User: The target is an alkyl hydroperoxide reductase subunit C/thiol-specific antioxidant domain-containing protein from Bacteroidota.

Target sequence: MFPLRKIFFFTGIFIAGVCHSAMGQSSLDSVQLKTVKGKLVSYSAVTGGSQLLLICFWSVNSDASIDELNALNTQYAKYKKPLPFTLLGICIDEGNLVSRMRPTALQNNWVFDVYADIDGGLQKQLHFTQPPQAFIVQKGQVVFEQSGFSPGSESYLLSKIQMLAAGRK

Starting minibinder: NSKEEEIKILEKIMEILLDMIEEVSKKIIKERSKKNPNKEKIKKLTKELDELIALYDEALVKKAELQ

Structure prediction before any mutation:
């Protein structure tokens, strides 16, 4: 009974996959994000030119979301350039907690970029309630999503996106 | 005005601390990428990183108290 986390992972996949068929990448393009330096950038400016993205939503107060990103970071840091996909960490925190985004990322030695989802624009368009939440975006379209974190769920995300990067659609 | 000046000083301190934190984080990442990473060096750098983060958090709390 130790691998209950696989059951949670499986359930999240089924629900999310159906909901995203109606949403286009263009509905996200104008959403404003905040950089670690506090500057506003659009989602399209952050994701432009990337054909394959793994987007992970996290909070400074969500140990599970930080654990997921730490597990992903361990593997992502081993990739050589050119990178097989772009990993983005999207912080959902608001107010004074956004000031913890950059020091949290640095403390965990994350090698991928983080941005804040100001006013919840991405969260509203992607229809999820809490982190951890991950999406794989291929050619501007959400093709996979996963809710929550358990041991092994990061391996499934990596396996899925590595297959897509190798052209096994 | 006096609170505003104190807030600006804290923001400068926090920016300096973030630059120092970033440099220590880069050293840890570089060491971990080596064929034979020095575990004691990583441990010492991680302690330094945690101490700098604690200073950043103190400044952040003081700034929040002035607002």

Expert: Every structure here, and every gain, loss or lack of change, is a computed estimate rather than a measurement.

User: What happens when the binder carries L18D and I29H?

Expert: Predicted binding is weaker, so the starting design remains the parent. Leu18 rests against the target's Arg102 and Pro103, whereas Asp18 forms salt bridges with its Lys37 and Arg102. His29 gives up Ile29's contact with target Val111 and hydrogen-bonds to the Gln107 backbone. The binder shifts, and its Ser25 loses its hydrogen bonds. The new polar contacts apparently cannot compensate.

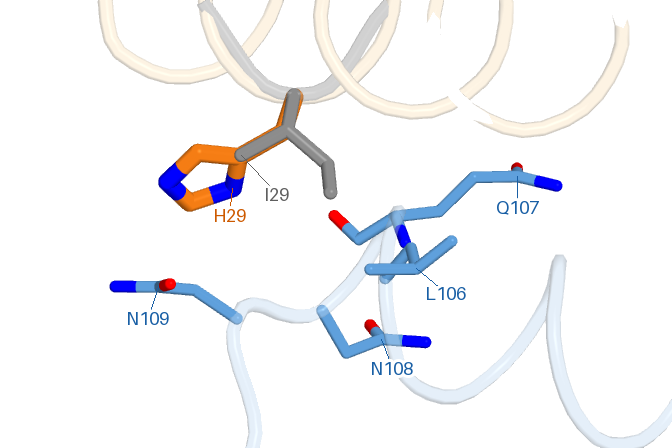
I29H near target Leu106, Gln107 and Asn109, with the old binder overlaid on the new pose (old side chain gray, new orange, target blue). Dashes in these pictures mark polar contacts in a single prediction; some don't hold up in repeat predictions, and the text doesn't count them.

User: What about I21R, in the binder's first helix?

Expert: It is predicted to be severely damaging and is dropped. Ile21 lies against target Leu106, and the mutant cannot be placed reliably. A long, charged side chain probably suits this hydrophobic contact poorly.

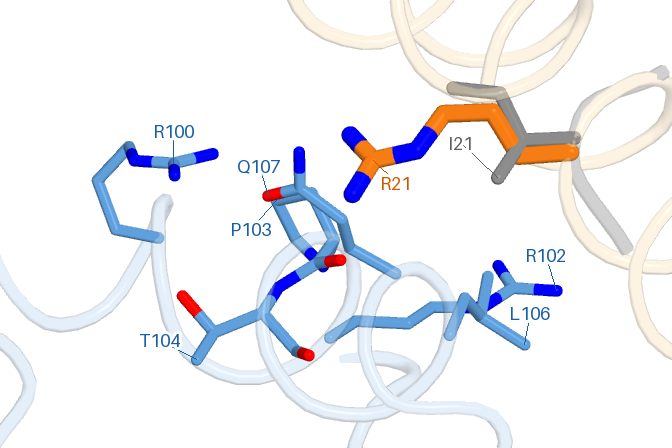
I21R overlaid on the parent's pose, near target Arg102, Pro103 and Leu106.

User: And D50N, in the second helix?

Expert: This is predicted to be beneficial and becomes the parent. Asn50 keeps the aspartate's hydrogen bond to target Gln107, while binder Ser25 and Asp57 gain packing against target Leu106 and Arg100, respectively. An uncharged residue may be easier to accommodate here.

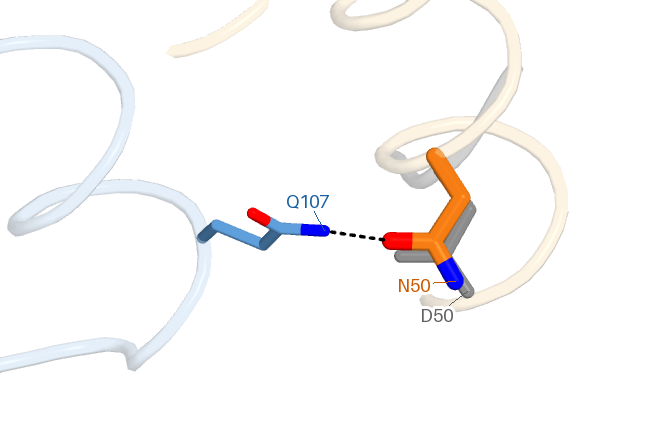
D50N beside target Gln107.

User: How does L18E with I53R fare?

Expert: Predicted binding is much weaker, and neither is kept. Leu18 meets the target's Arg102 and Pro103, and Ile53 its Gln107. Charging both positions leaves no dependable binding mode, though either replacement could be responsible.

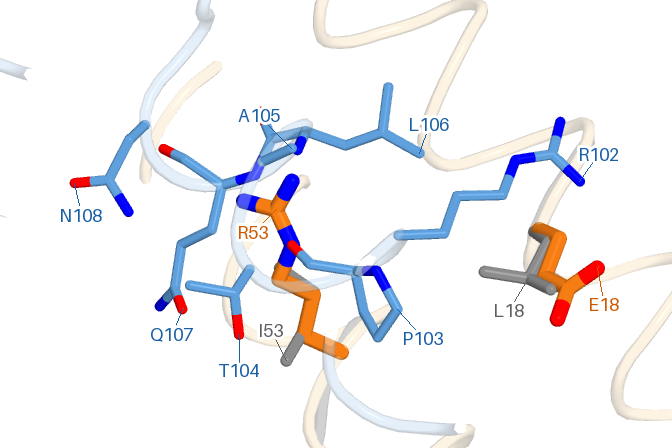
L18E and I53R overlaid on the parent's pose, near target Arg102, Pro103 and Gln107.

User: What does L49I do?

Expert: It is predicted to be advantageous, making this the new parent. Leu49 sits against target Gln107, while Ile49 only grazes Leu106, Gln107 and Asn109. Binder Arg32 also loses its hydrogen bond to Asn109, so the contacts do not explain the gain.

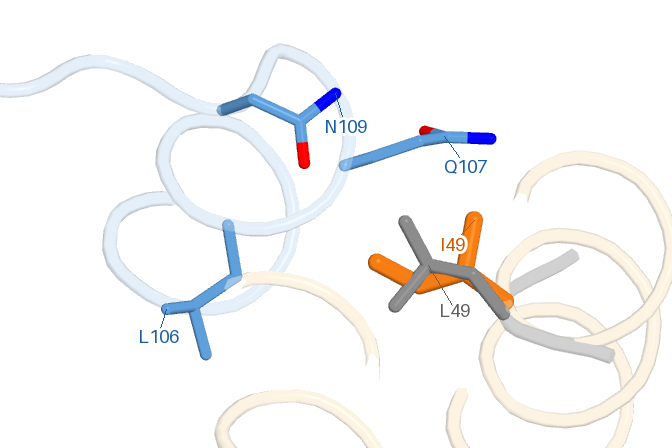
L49I near target Leu106, Gln107 and Asn109.

User: Suppose D19N and R32G come together?

Expert: The pair is predicted to be strongly deleterious and is discarded. Asp19 only brushes the target's Arg102, and Arg32 its Asn108 and Asn109; neither replacement makes a lasting contact. Binder Ser25 loses its hydrogen bonds, and Ile53 leaves target Pro103. Glycine may loosen the first helix, but its effect is not isolated.

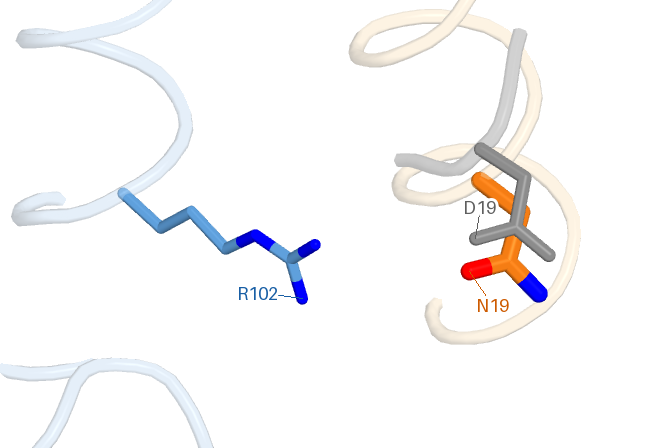
D19N near target Arg102.

User: What about I28D with L60V?

Expert: Predicted binding is far weaker, so the parent stands. Asp28 trades packing against target Asn109 for a hydrogen bond. The shorter Val60 hardly reaches target Ser99, whereas Leu60 covers both Ser99 and Arg100. Binder Ser25 also loses its bond to the target's Leu106 backbone, and Ile29 its contact with Val111. Lost packing at either end could account for the decline.

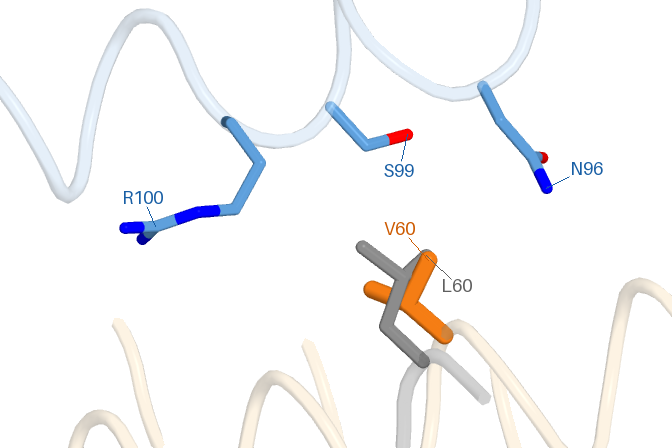
L60V near target Asn96, Ser99 and Arg100.

User: And L60F alone?

Expert: It is predicted to be highly damaging and is set aside. The ring meets target Asn96 instead of Ser99 and Arg100, and binder Asp57 loses its packing against Arg100. Although binder Arg32 regains its bond to target Asn109, leucine's shape seems to fit better.

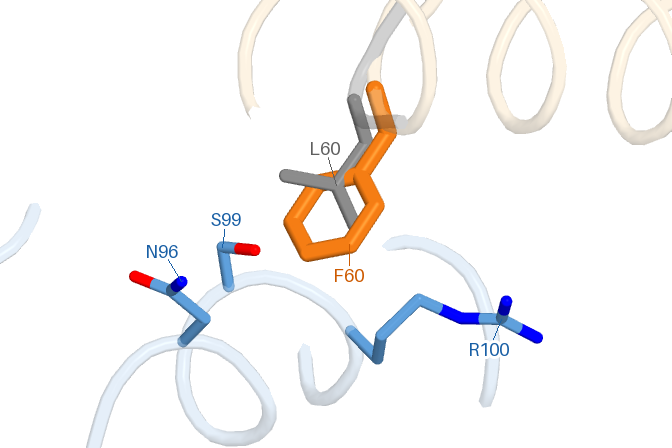
L60F near target Asn96, Ser99 and Arg100.

User: How does L18M compare with the parent?

Expert: Predicted binding is much weaker, and leucine stays. Met18 still touches target Arg102 and Pro103, but binder Glu22 loses contact with the target's Leu106, and Ser25 its bond to Asn109. Leucine's branched shape may seat the helix in a way that hydrophobicity alone cannot.

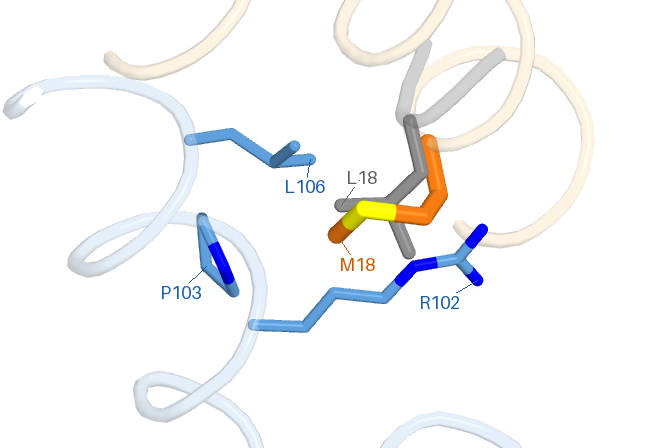
L18M near target Arg102, Pro103 and Leu106.

User: What follows from M20K plus D57L?

Expert: They are predicted to be severely deleterious and are dropped. Met20 has no consistent target contact, while Asp57 lies against target Arg100 and forms a salt bridge with it. The mutant's placement is uncertain. Removing that charge pair is a plausible cause, though Lys20 could also disturb the binder.

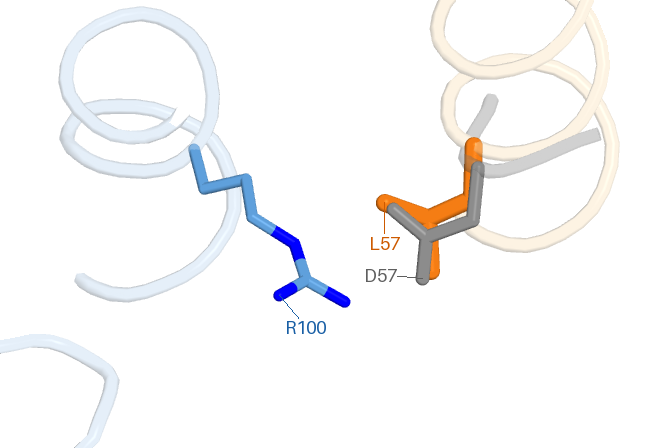
D57L beside target Arg100.

User: What about A64Y, near the end of the second helix?

Expert: It is predicted to be neutral, and the parent is retained. Tyrosine rests against target Asn96, which alanine scarcely reaches. Extra contact at this polar edge appears to add little.

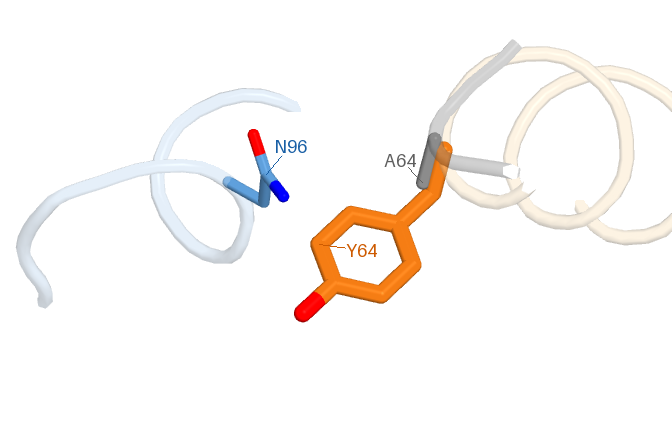
A64Y beside target Asn96.

User: And I28F?

Expert: Predicted binding is far weaker, so Ile28 remains. Isoleucine fits against Asn109 in a target loop, whereas the mutant has no reliable docking position. The ring may be too bulky there.

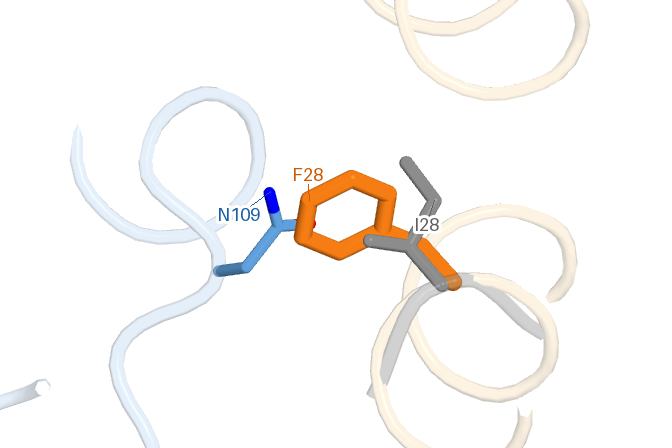
I28F overlaid on the parent's pose, beside target Asn109.

User: What does E22R do?

Expert: It is predicted to be very damaging and is not kept. Glu22 forms a salt bridge with target Arg102 and leans on Leu106. With arginine, no convincing complex emerges, probably because attraction to Arg102 becomes repulsion.

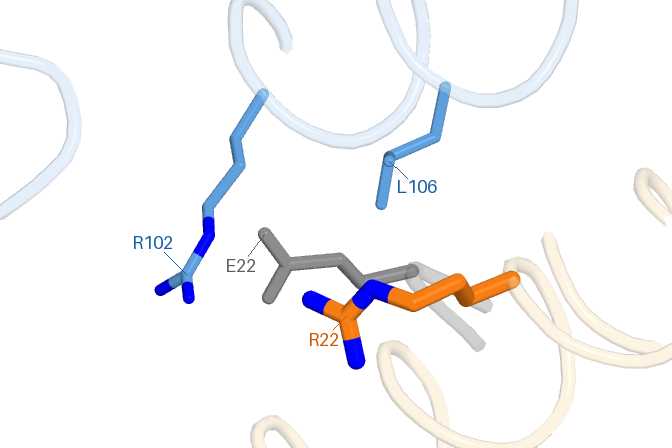
E22R near target Arg102 and Leu106.

User: How about E23P with I53V?

Expert: Predicted binding is stronger, and both enter the parent. Neither Glu23 nor Pro23 makes steady target contact. Val53 keeps the isoleucine's contact with target Gln107 but loses Pro103, and binder Ile49 now settles against Gln107. The smaller valine may allow a closer fit, or proline may bend the first helix; neither can be credited alone.

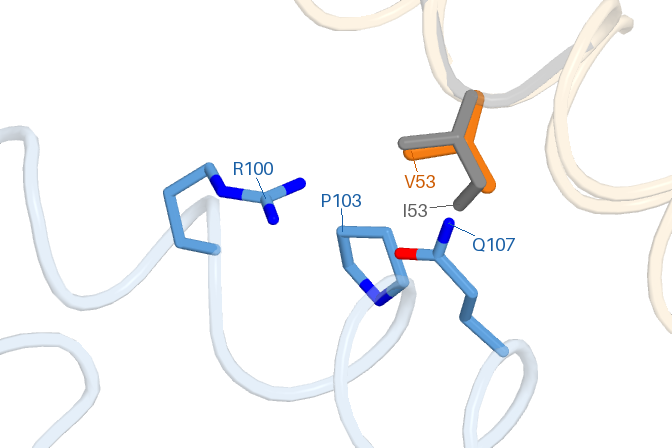
I53V near target Arg100, Pro103 and Gln107.

User: What happens with S25F?

Expert: It is predicted to be strongly deleterious, so serine stays. Ser25 nestles against target Leu106 and hydrogen-bonds to its backbone and to Asn109. Phe25 holds no stable contact, and the binder moves, parting its Glu22 from Leu106 and its Ile28 from Asn109. The spot seems to need a small, polar side chain.

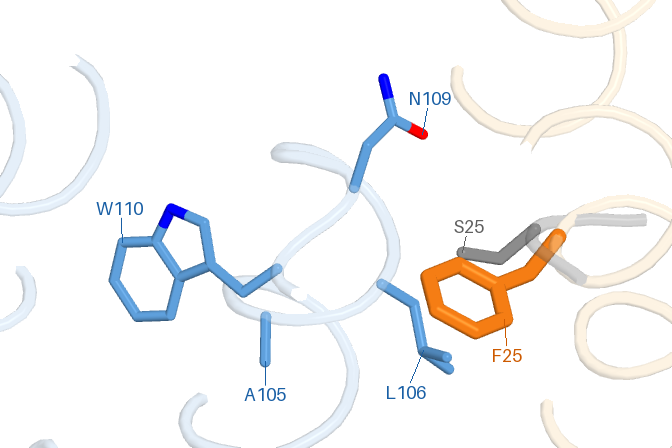
S25F near target Leu106, Asn109 and Trp110.

User: And R32N with I49H?

Expert: Predicted binding is much weaker, and the parent is unchanged. Arg32 only skims target Asn109, while Ile49 sits against Gln107. The mutant cannot be positioned with confidence. Histidine may fit poorly, but both mutants replacing Arg32 do badly, so the cause is unresolved.

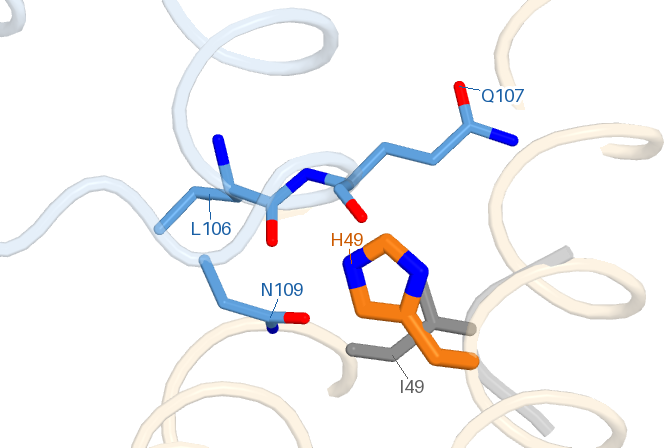
I49H overlaid on the parent's pose, near target Leu106, Gln107 and Asn109.

User: What about N50G?

Expert: It is predicted to be tolerated, with no clear gain, so Asn50 stays. Glycine loses the hydrogen bond to target Gln107 and makes only faint contact. That bond therefore seems dispensable, and the earlier benefit of D50N may come from removing the charge.

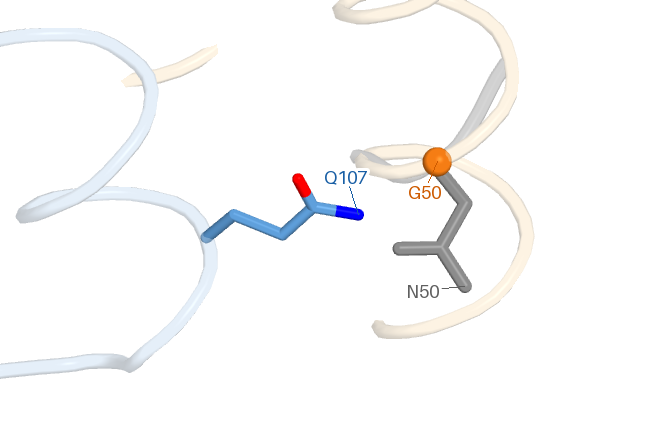
N50G beside target Gln107.

User: Which design comes out best, and what does this target want from a binder?

Expert: The best combines E23P, L49I, D50N and I53V. Its predicted binding is far stronger than the starting design's, and its interface is modelled with confidence.

Final sequence: NSKEEEIKILEKIMEILLDMIEPVSKKIIKERSKKNPNKEKIKKLTKEINELVALYDEALVKKAELQ

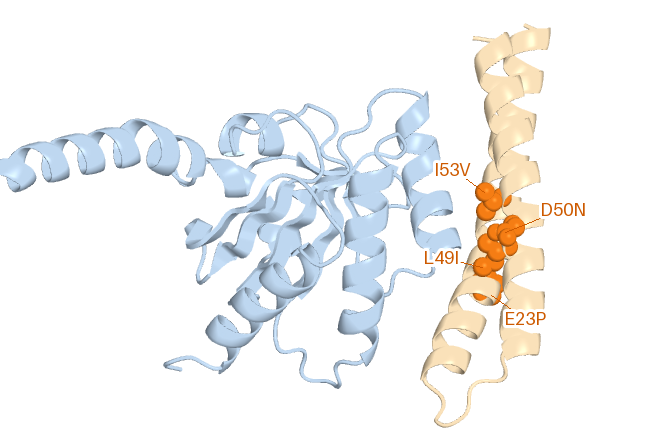
The final complex, with the target pale blue, the binder pale orange and side chains that differ from the start as orange spheres.

On the binder's first helix, the predictions favor branched hydrophobic residues: Leu18 against the target's Arg102 and Pro103, Ile21 against Leu106, and Ile28 and Ile29 against the loop around Asn109. Among them, the small Ser25 hydrogen-bonds to the Leu106 backbone and Asn109. Acidic Glu22 and Asp57 pair with target Arg102 and Arg100, respectively.

On the second helix, they favor Ile49, an uncharged residue at 50 and Val53 around target Gln107, although valine's benefit is seen only alongside Pro23. Leu60 covers target Ser99 and Arg100. Binder Tyr56 bonds to the Ser99 backbone and touches Pro103, but is never varied.

The predictions argue against aromatic rings at binder positions 25, 28 and 60, arginine at 21 or 22, and even methionine at 18. Less certainly, since the evidence comes from paired replacements, they discourage charges at 18, 28 and 53 and the removal of Arg32 or Asp57.